The surface this nanobody covers combines two kinds of chemistry. The end of a helix and the loop after it carry histidine, arginine and lysine, and beside them lies a greasy patch formed mostly by strand isoleucines and leucines. The target is a tRNA synthetase RNA-binding protein from an unclassified Marinitoga, possibly just one domain of it. All structures and binding effects here are computed, and none has been measured.

The target sequence: MRLDKFLKTHRIIKRRTIANELAKSGKIQKNGKNLKPSYEVKIGDTIDILLYNKKIIFKVLEDYKIELLQEINVNKNT

The starting nanobody: QVKLEESGGGSVQAGGSLRLSCAASGHVSALLYIGWFRQVPGKEREGVARIFLANGNTWYADSVRDRFTISQDNAKNTVYLQMNSLKLEDTAIYYCTLFGPFGEFTPEEVDVWGQGTQVTVSS

Predicted starting complex, target first:
């Protein structure tokens, strides 16, 4: 499944075209490397998302489900 | 497909309390926000409170801070808005919303809207 479709399917982004801007700004990574919107997401992938005040690391499971692995720099009331 | 169903709206006297519920049907990723917007007639929709589903982190508008509490029950796939010390100014249609982690808490960034529930505060 393409990364842009994967992110839209999970509603992490509202439109697939938003994935291009997020990828260019380095907000979606695997092993410290920026992912393109066309990246073929694989079961077992570990993906980092850079949010406003935190970094989220998740694993791609069977049926392209998400398991949260780690969350760094948690803010209250944000 | 995700649908949001609000409940718990109604009429209450000023100083009273109401609890709104938002039940999500379908799969909702933990990497999403559920939040409440409200709309006063003649005004734009404004953000009230939101919660990040993965860790329960919350945010509140200044106008409702210390009076409203947003919480979640992951076992029931439900988010609650406890509204205490209600004021006349809290009268509005309240919308449950679902949105992604990258956007600001604004109506334009909302992915899914509930149908809305009326809250009326009277003196």
């Amino acid at each position: 499944m393409r990364l842009d479709k994967f992110l839209k399917t999970h509603r992490i982004i509202k439109r697939r075209t938003i994935a291009n801007e997020l990828a260019k700004s380095g907000k979606i990574q695997k092993n410290g490397k920026n992912l393109k919107p066309s990246y073929e997401v694989k079961i077992g992938d570990t993906i980092d998302i850079l949010l406003y005040n935190k970094k989220i690391i998740f694993k791609v499971l069977e049926d392209y489900k998400i398991e949260l692995l780690q969350e760094i720099n948690v803010n209250k009331n944000t | 497909q995700v649908k949001l169903e609000e409940s718990g709206g109604g009429s209450v006297q000023a100083g009273g309390s109401l609890r709104l519920s938002c039940a999500a049907s379908g799969h909702v990723s933990a990497l999403l926000y559920i939040g409440w917007f409200r709309q006063v007639p003649g005004k734009e929709r404004e953000g009230v409170a939101r919660i990040f589903l993965a860790n329960g982190n919350t945010w509140y508008a200044d106008s409702v801070r210390d009076r409203f509490t947003i919480s979640q029950d992951n076992a029931k796939n439900t988010v609650y808005l406890q509204m205490n010390s209600l004021k006349l100014e809290d009268t509005a249609i309240y919308y449950c919303t679902l949105f992604g982690p990258f956007g600001e808490f604004t109506p334009e960034e909302v992915d899914v809207w509930g149908q809305g529930t009326q809250v009326t505060v009277s003196s």

Residues are numbered straight along each chain, without an antibody scheme. At the start, the binder's Leu31 in CDR1 and Pro101 and Phe102 in CDR3 cover the greasy patch, while its Asp111 forms a salt bridge with the target's Arg11.

The first mutant, G100N in CDR3, has weaker predicted binding and is dropped. The binder's Gly100 only grazes the target's Arg11 and Ile12, and with asparagine there is no reliable model of the complex. The loop may need glycine's small size or backbone freedom.

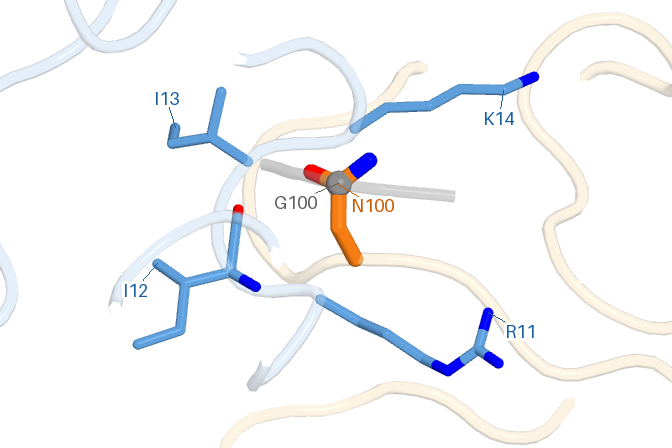
G100N near the target's Arg11, Ile12 and Lys14, with the old side chain in gray, the new one in orange and target residues in blue. Only one of the repeated predictions is pictured each time, with dashes for its possible hydrogen bonds; some don't hold up in repeat predictions, and the text doesn't count them.

Pairing L31Y in CDR1 with F52V in CDR2 is predicted to diminish binding. The binder's Leu31 rested on the target's Ile56, Phe58 and Ile66, and its Phe52 on Ile56. The mutant has no dependable placement, and either a bulkier residue 31 or a smaller residue 52 could be responsible.

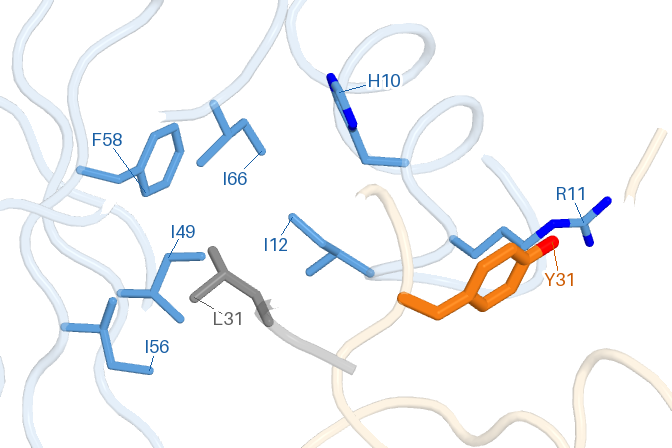
L31Y laid onto the earlier pose, near the target's Ile56, Phe58 and Ile66.

With P101F and F102M in CDR3, predicted binding is weaker. Both original residues lay against the target's Ile12 and Leu51, with the phenylalanine also reaching Leu22, Lys27 and Ile49. The replacements are still hydrophobic, yet no clear binding mode emerges, which suggests that shape matters too.

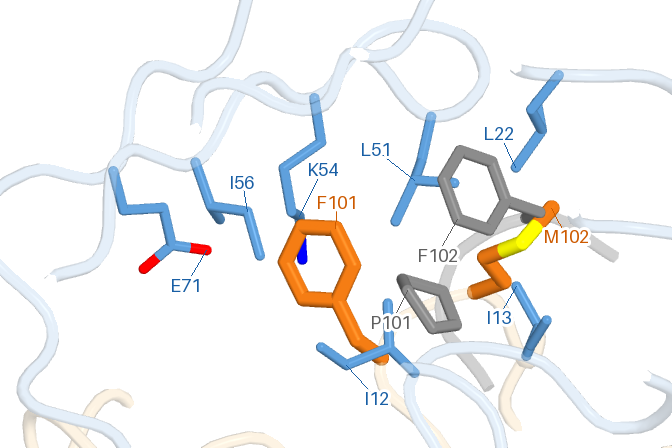
P101F and F102M with the target's Ile12, Leu22, Leu51 and Ile56.

L32R in CDR1 also weakens predicted binding. The binder's Leu32 leaned on the target's Arg11, so the mutation probably brings two positive charges together. The model finds no convincing fit.

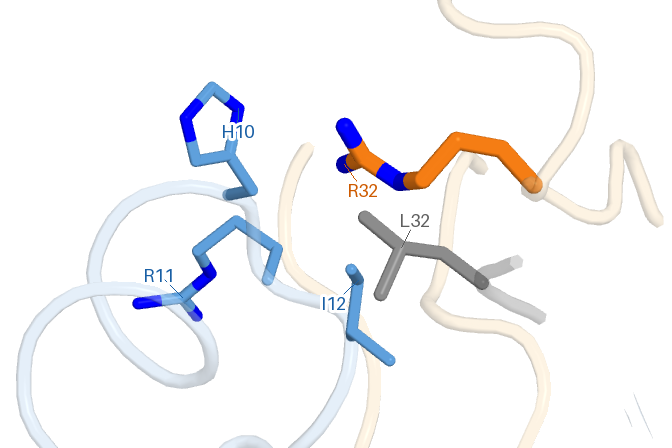
L32R beside the target's His10, Arg11 and Ile12.

Next come L31M and F102N, which are predicted to diminish binding. Both of these binder positions covered the greasy patch, and the mutant's placement is uncertain. A small polar asparagine seems a poor substitute for a buried ring, though the methionine may share the cost.

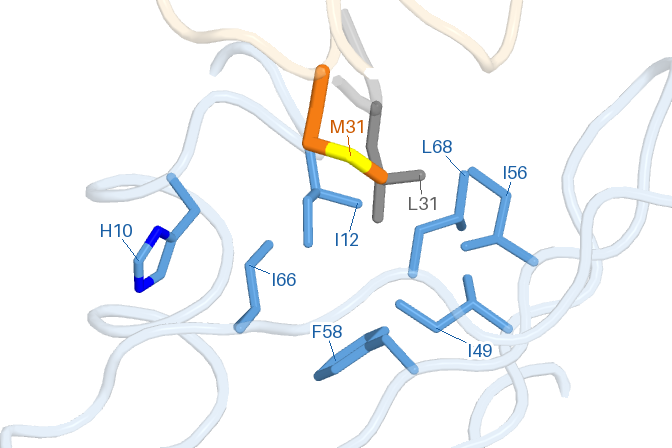
L31M among the target's Ile12, Ile56, Phe58 and Ile66.

For L98T in CDR3, predicted binding is weaker, so the starting sequence remains the best design so far. The binder's Leu98 only brushed the target's Arg11, too little contact to explain why the mutant lacks a reliable pose.

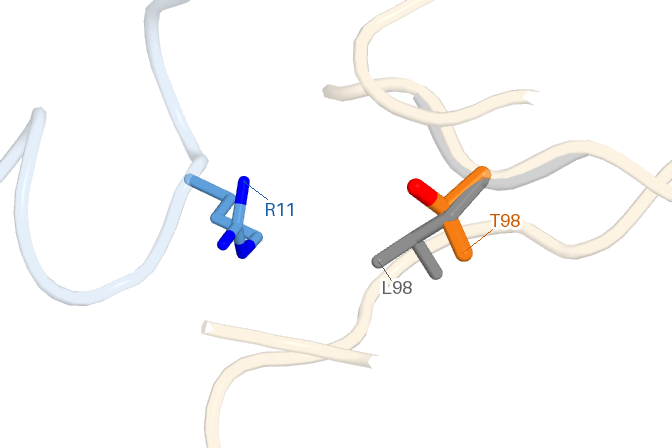
L98T laid onto the earlier pose, next to the target's Arg11.

E109Q in CDR3 is predicted to boost binding and becomes the best design so far. The binder's Glu109 had no lasting contact, and Gln109 just grazes the target's Lys14. Removing a negative charge near lysine is not an obvious gain, and the benefit may come from the loop settling differently. The binder's Pro101 gains a backbone hydrogen bond to the target's Lys54 and contact with Ile56, while its Phe102 leaves Leu22 and meets Lys54. The binder's Val2 and Phe52 lose some packing.

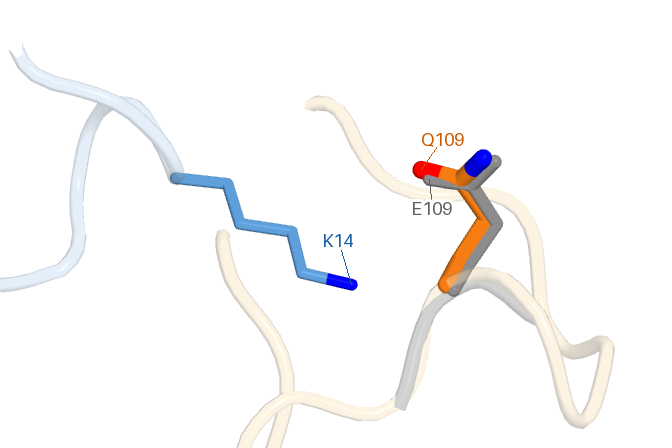
E109Q near the target's Lys14, with the old binder laid onto the new pose.

Adding S29K in CDR1 and D111G in CDR3 makes predicted binding much weaker, with no trustworthy pose. The binder's Ser29 was lightly touching the target's His10 and Ile66, and its Asp111 was paired with Arg11. Adding a positive charge while removing a negative one plausibly suits this basic edge badly.

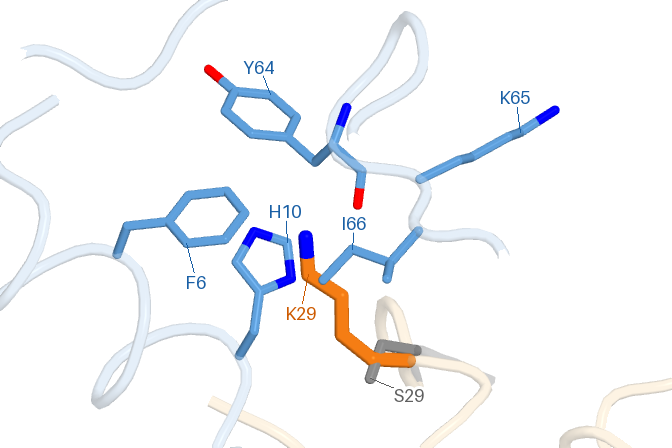
S29K laid onto the earlier pose, near the target's His10, Lys65 and Ile66.

L31Y with D111S is predicted to diminish binding sharply. The binder's Leu31 had been nestled among the target's Ile12, Phe58, Ile66 and Leu68, where tyrosine may be too large. Serine also cannot replace the salt bridge to the target's Arg11. No clear complex forms in the model, and the two effects cannot be separated.

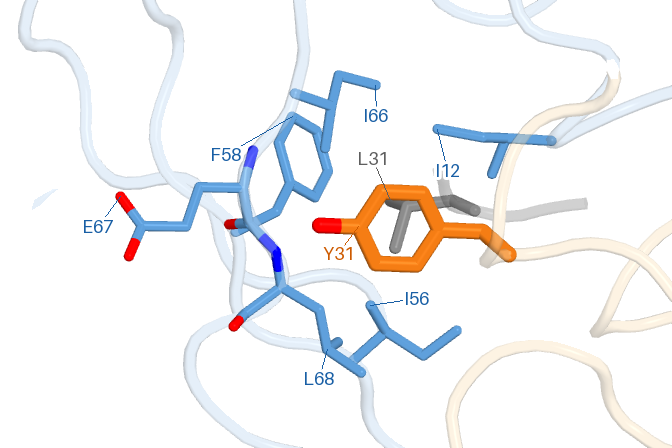
L31Y with the target's Ile12, Phe58, Ile66 and Leu68.

On its own, F102Y gives much weaker predicted binding and no settled pose. The binder's Phe102 was surrounded by the target's Ile12, Ile13, Ile49, Leu51, Tyr52, Lys54 and Ile56. Tyrosine adds just a hydroxyl, but this largely nonpolar pocket may offer it neither room nor a partner.

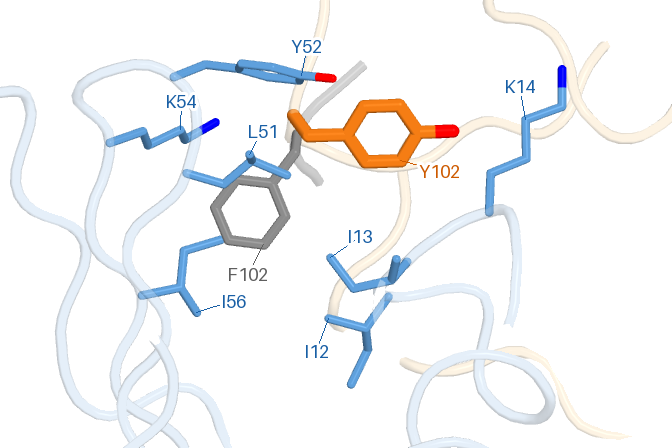
F102Y laid onto the earlier pose, among the target's Ile12, Leu51, Tyr52 and Ile56.

With L32N in CDR1 and F99I in CDR3, predicted binding is stronger, and both join E109Q in the best design so far. Where the binder's Leu32 simply lay against the target's Arg11, Asn32 hydrogen-bonds to the backbone of His10 and Arg11. An amide is well suited to the exposed backbone at a helix end. The binder's Val2 and Leu98 also gain packing on Arg11, and its Ser29 on His10. Binder residue 99 has no lasting target contact before or after, but an indirect contribution remains possible.

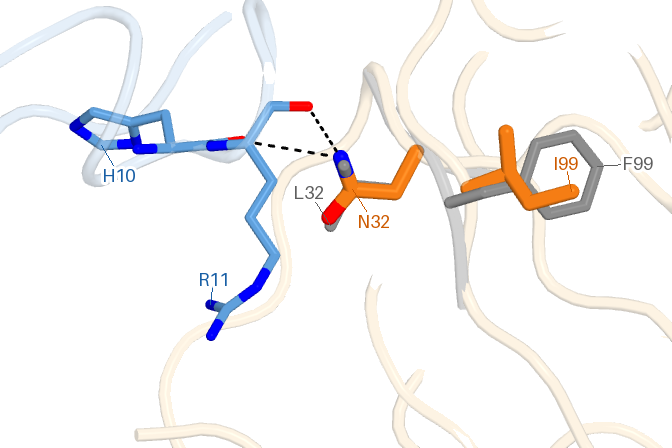
L32N and F99I with the target's His10 and Arg11.

N32S together with F52H is predicted to diminish binding. The binder's His52 makes a hydrogen bond to the target's Glu71, which Phe52 only skimmed, but its Ser32 loses both backbone bonds, perhaps because it is too short. The salt bridge from the binder's Asp111 to the target's Arg11 goes as well, along with the packing that the binder's Ser29 and Leu98 had gained. Neither mutation is kept.

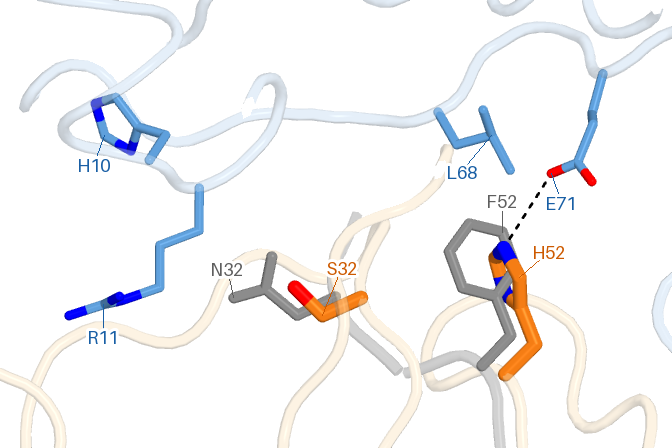
N32S and F52H with the target's His10, Arg11, Leu68 and Glu71.

Predicted binding is far weaker for L31G with G100K, and the model cannot place this mutant reliably. Glycine removes the binder side chain that filled the space among the target's Ile12, Phe58, Ile66 and Leu68. Lysine adds bulk and positive charge where the binder's Gly100 grazed the target's Arg11. Either could be costly.

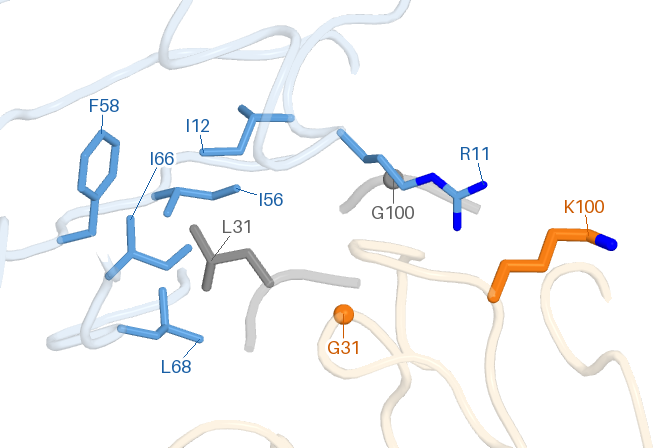
L31G and G100K with the target's Arg11, Ile12, Phe58 and Ile66.

V110I in CDR3 is predicted to boost binding and is carried forward. Valine and isoleucine both make only glancing contact with the target's Lys14, so the effect is probably indirect. The binder's Asp111 switches its salt bridge from the target's Arg11 to Lys14, and its His27 comes to rest on Thr9. In exchange, the binder's Leu98 loses its packing on Arg11 and its Glu108 a backbone bond to Lys14.

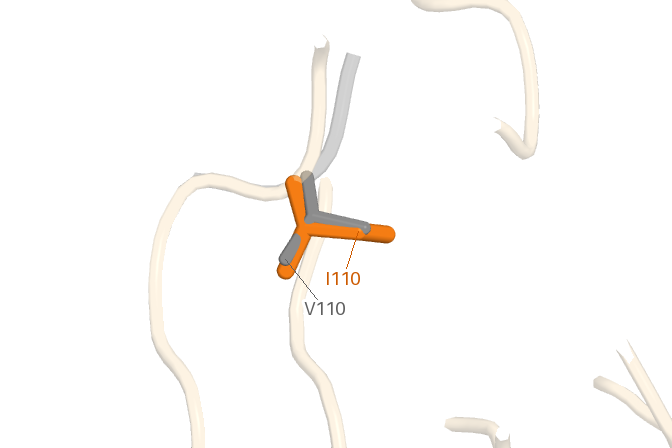
V110I, with no target residue close enough to be drawn.

F102Y, tried on this updated design, gives weaker predicted binding. The binder's Tyr102 keeps contact with the target's Ile12 and Ile13, but leaves the strand residues for Arg11 and Lys14, as might be expected if the pocket disfavors a hydroxyl. Despite new contacts from the binder's Ser29 and Pro101, its hydrogen bonds to the target's Lys54 and Arg11 backbone and its salt bridge to Lys14 are lost. Phenylalanine stays.

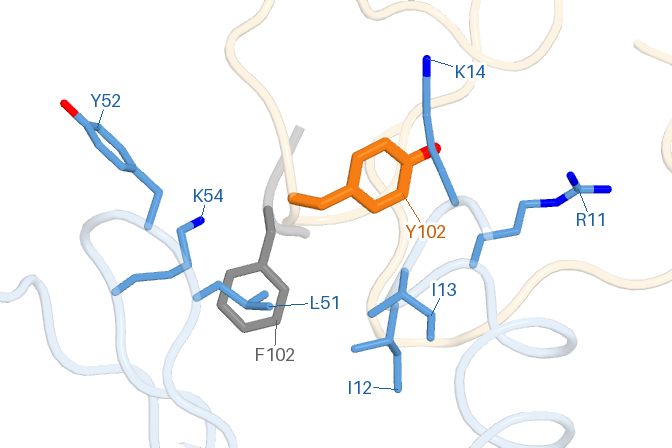
F102Y with the target's Arg11, Ile12, Lys14 and Leu51.

The CDR1 pair S29H and L31Y is predicted to diminish binding greatly, leaving no credible pose. The binder's Ser29 sat against the target's His10 and its Leu31 in the greasy patch, so both larger rings may crowd the interface. Tyrosine at 31 has fared poorly with every partner mutation, though it has not been tried alone.

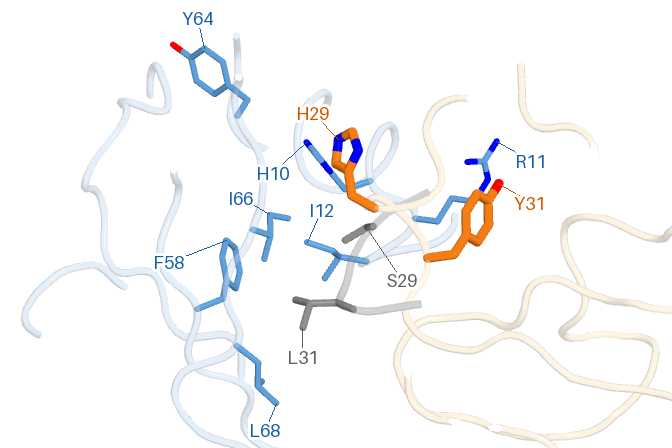
S29H and L31Y laid onto the earlier pose, near the target's His10, Ile12, Phe58 and Ile66.

With L31I in CDR1 and G103S in CDR3, predicted binding is stronger, and both are kept. The binder's Ile31 holds on to the target's Ile12, Ile66 and Leu68 while giving up Ile56 and Phe58. Its Ser103 hydrogen-bonds to the target's Lys14, where glycine had no lasting contact. The binder's Ser29 gains a bond to His10 as its His27 loses one, its Val2 leaves Arg11, and its Asn32 trades the bond to the Arg11 backbone for another with that residue. The new serine bond is an appealing explanation, but neither mutation was tested separately.

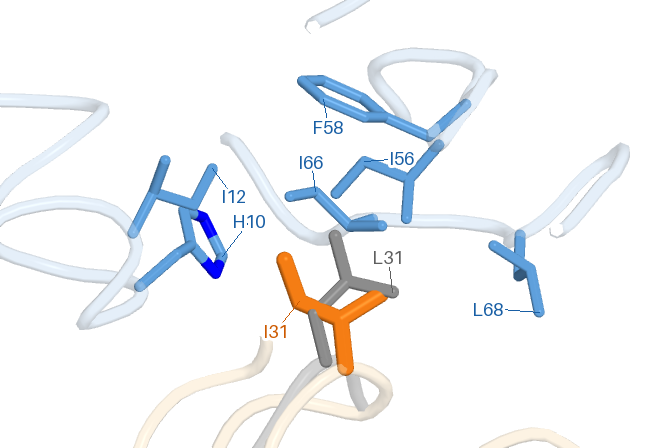
L31I among the target's Ile12, Ile56, Ile66 and Leu68.

That mutant is the best design overall. It carries L31I, L32N, F99I, G103S, E109Q and V110I, and its predicted binding is far stronger than that of the start, with a well-defined modelled interface.

The final sequence: QVKLEESGGGSVQAGGSLRLSCAASGHVSAINYIGWFRQVPGKEREGVARIFLANGNTWYADSVRDRFTISQDNAKNTVYLQMNSLKLEDTAIYYCTLIGPFSEFTPEQIDVWGQGTQVTVSS

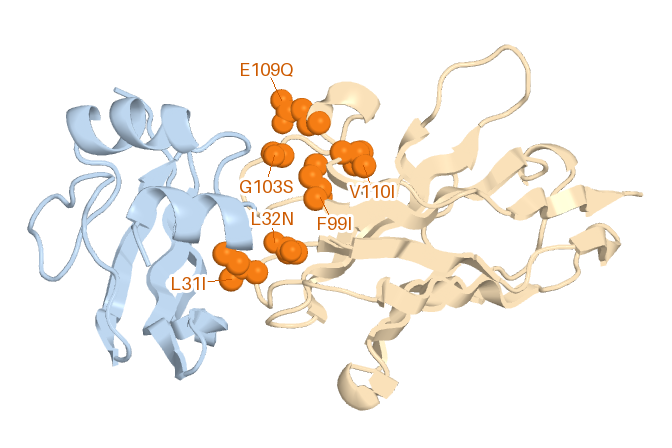
The whole final complex, with the target in pale blue, the binder in pale orange and side chains that differ from the start as orange spheres.

On the target's greasy patch, the predictions favor closely fitting hydrophobic residues: leucine or isoleucine at binder position 31 against Ile12, Ile66 and Leu68, and proline at 101 followed by phenylalanine at 102 against Ile12, Leu51, Lys54 and their neighbors. Along the target's basic edge, from His10 to Lys14, they favor polar partners in the binder: serine at 29 and 103, asparagine at 32 and aspartate at 111. The binder's Gln109 and Ile110 appear to help indirectly, and its Gly100 and Leu98 are worth keeping despite modest contacts.

The predictions argue most clearly against tyrosine at binder position 102 and arginine at 32. With less certainty, because the evidence comes from paired mutations, they also disfavor tyrosine or glycine at 31, lysine at 29 or 100, and losing the negative charge at 111.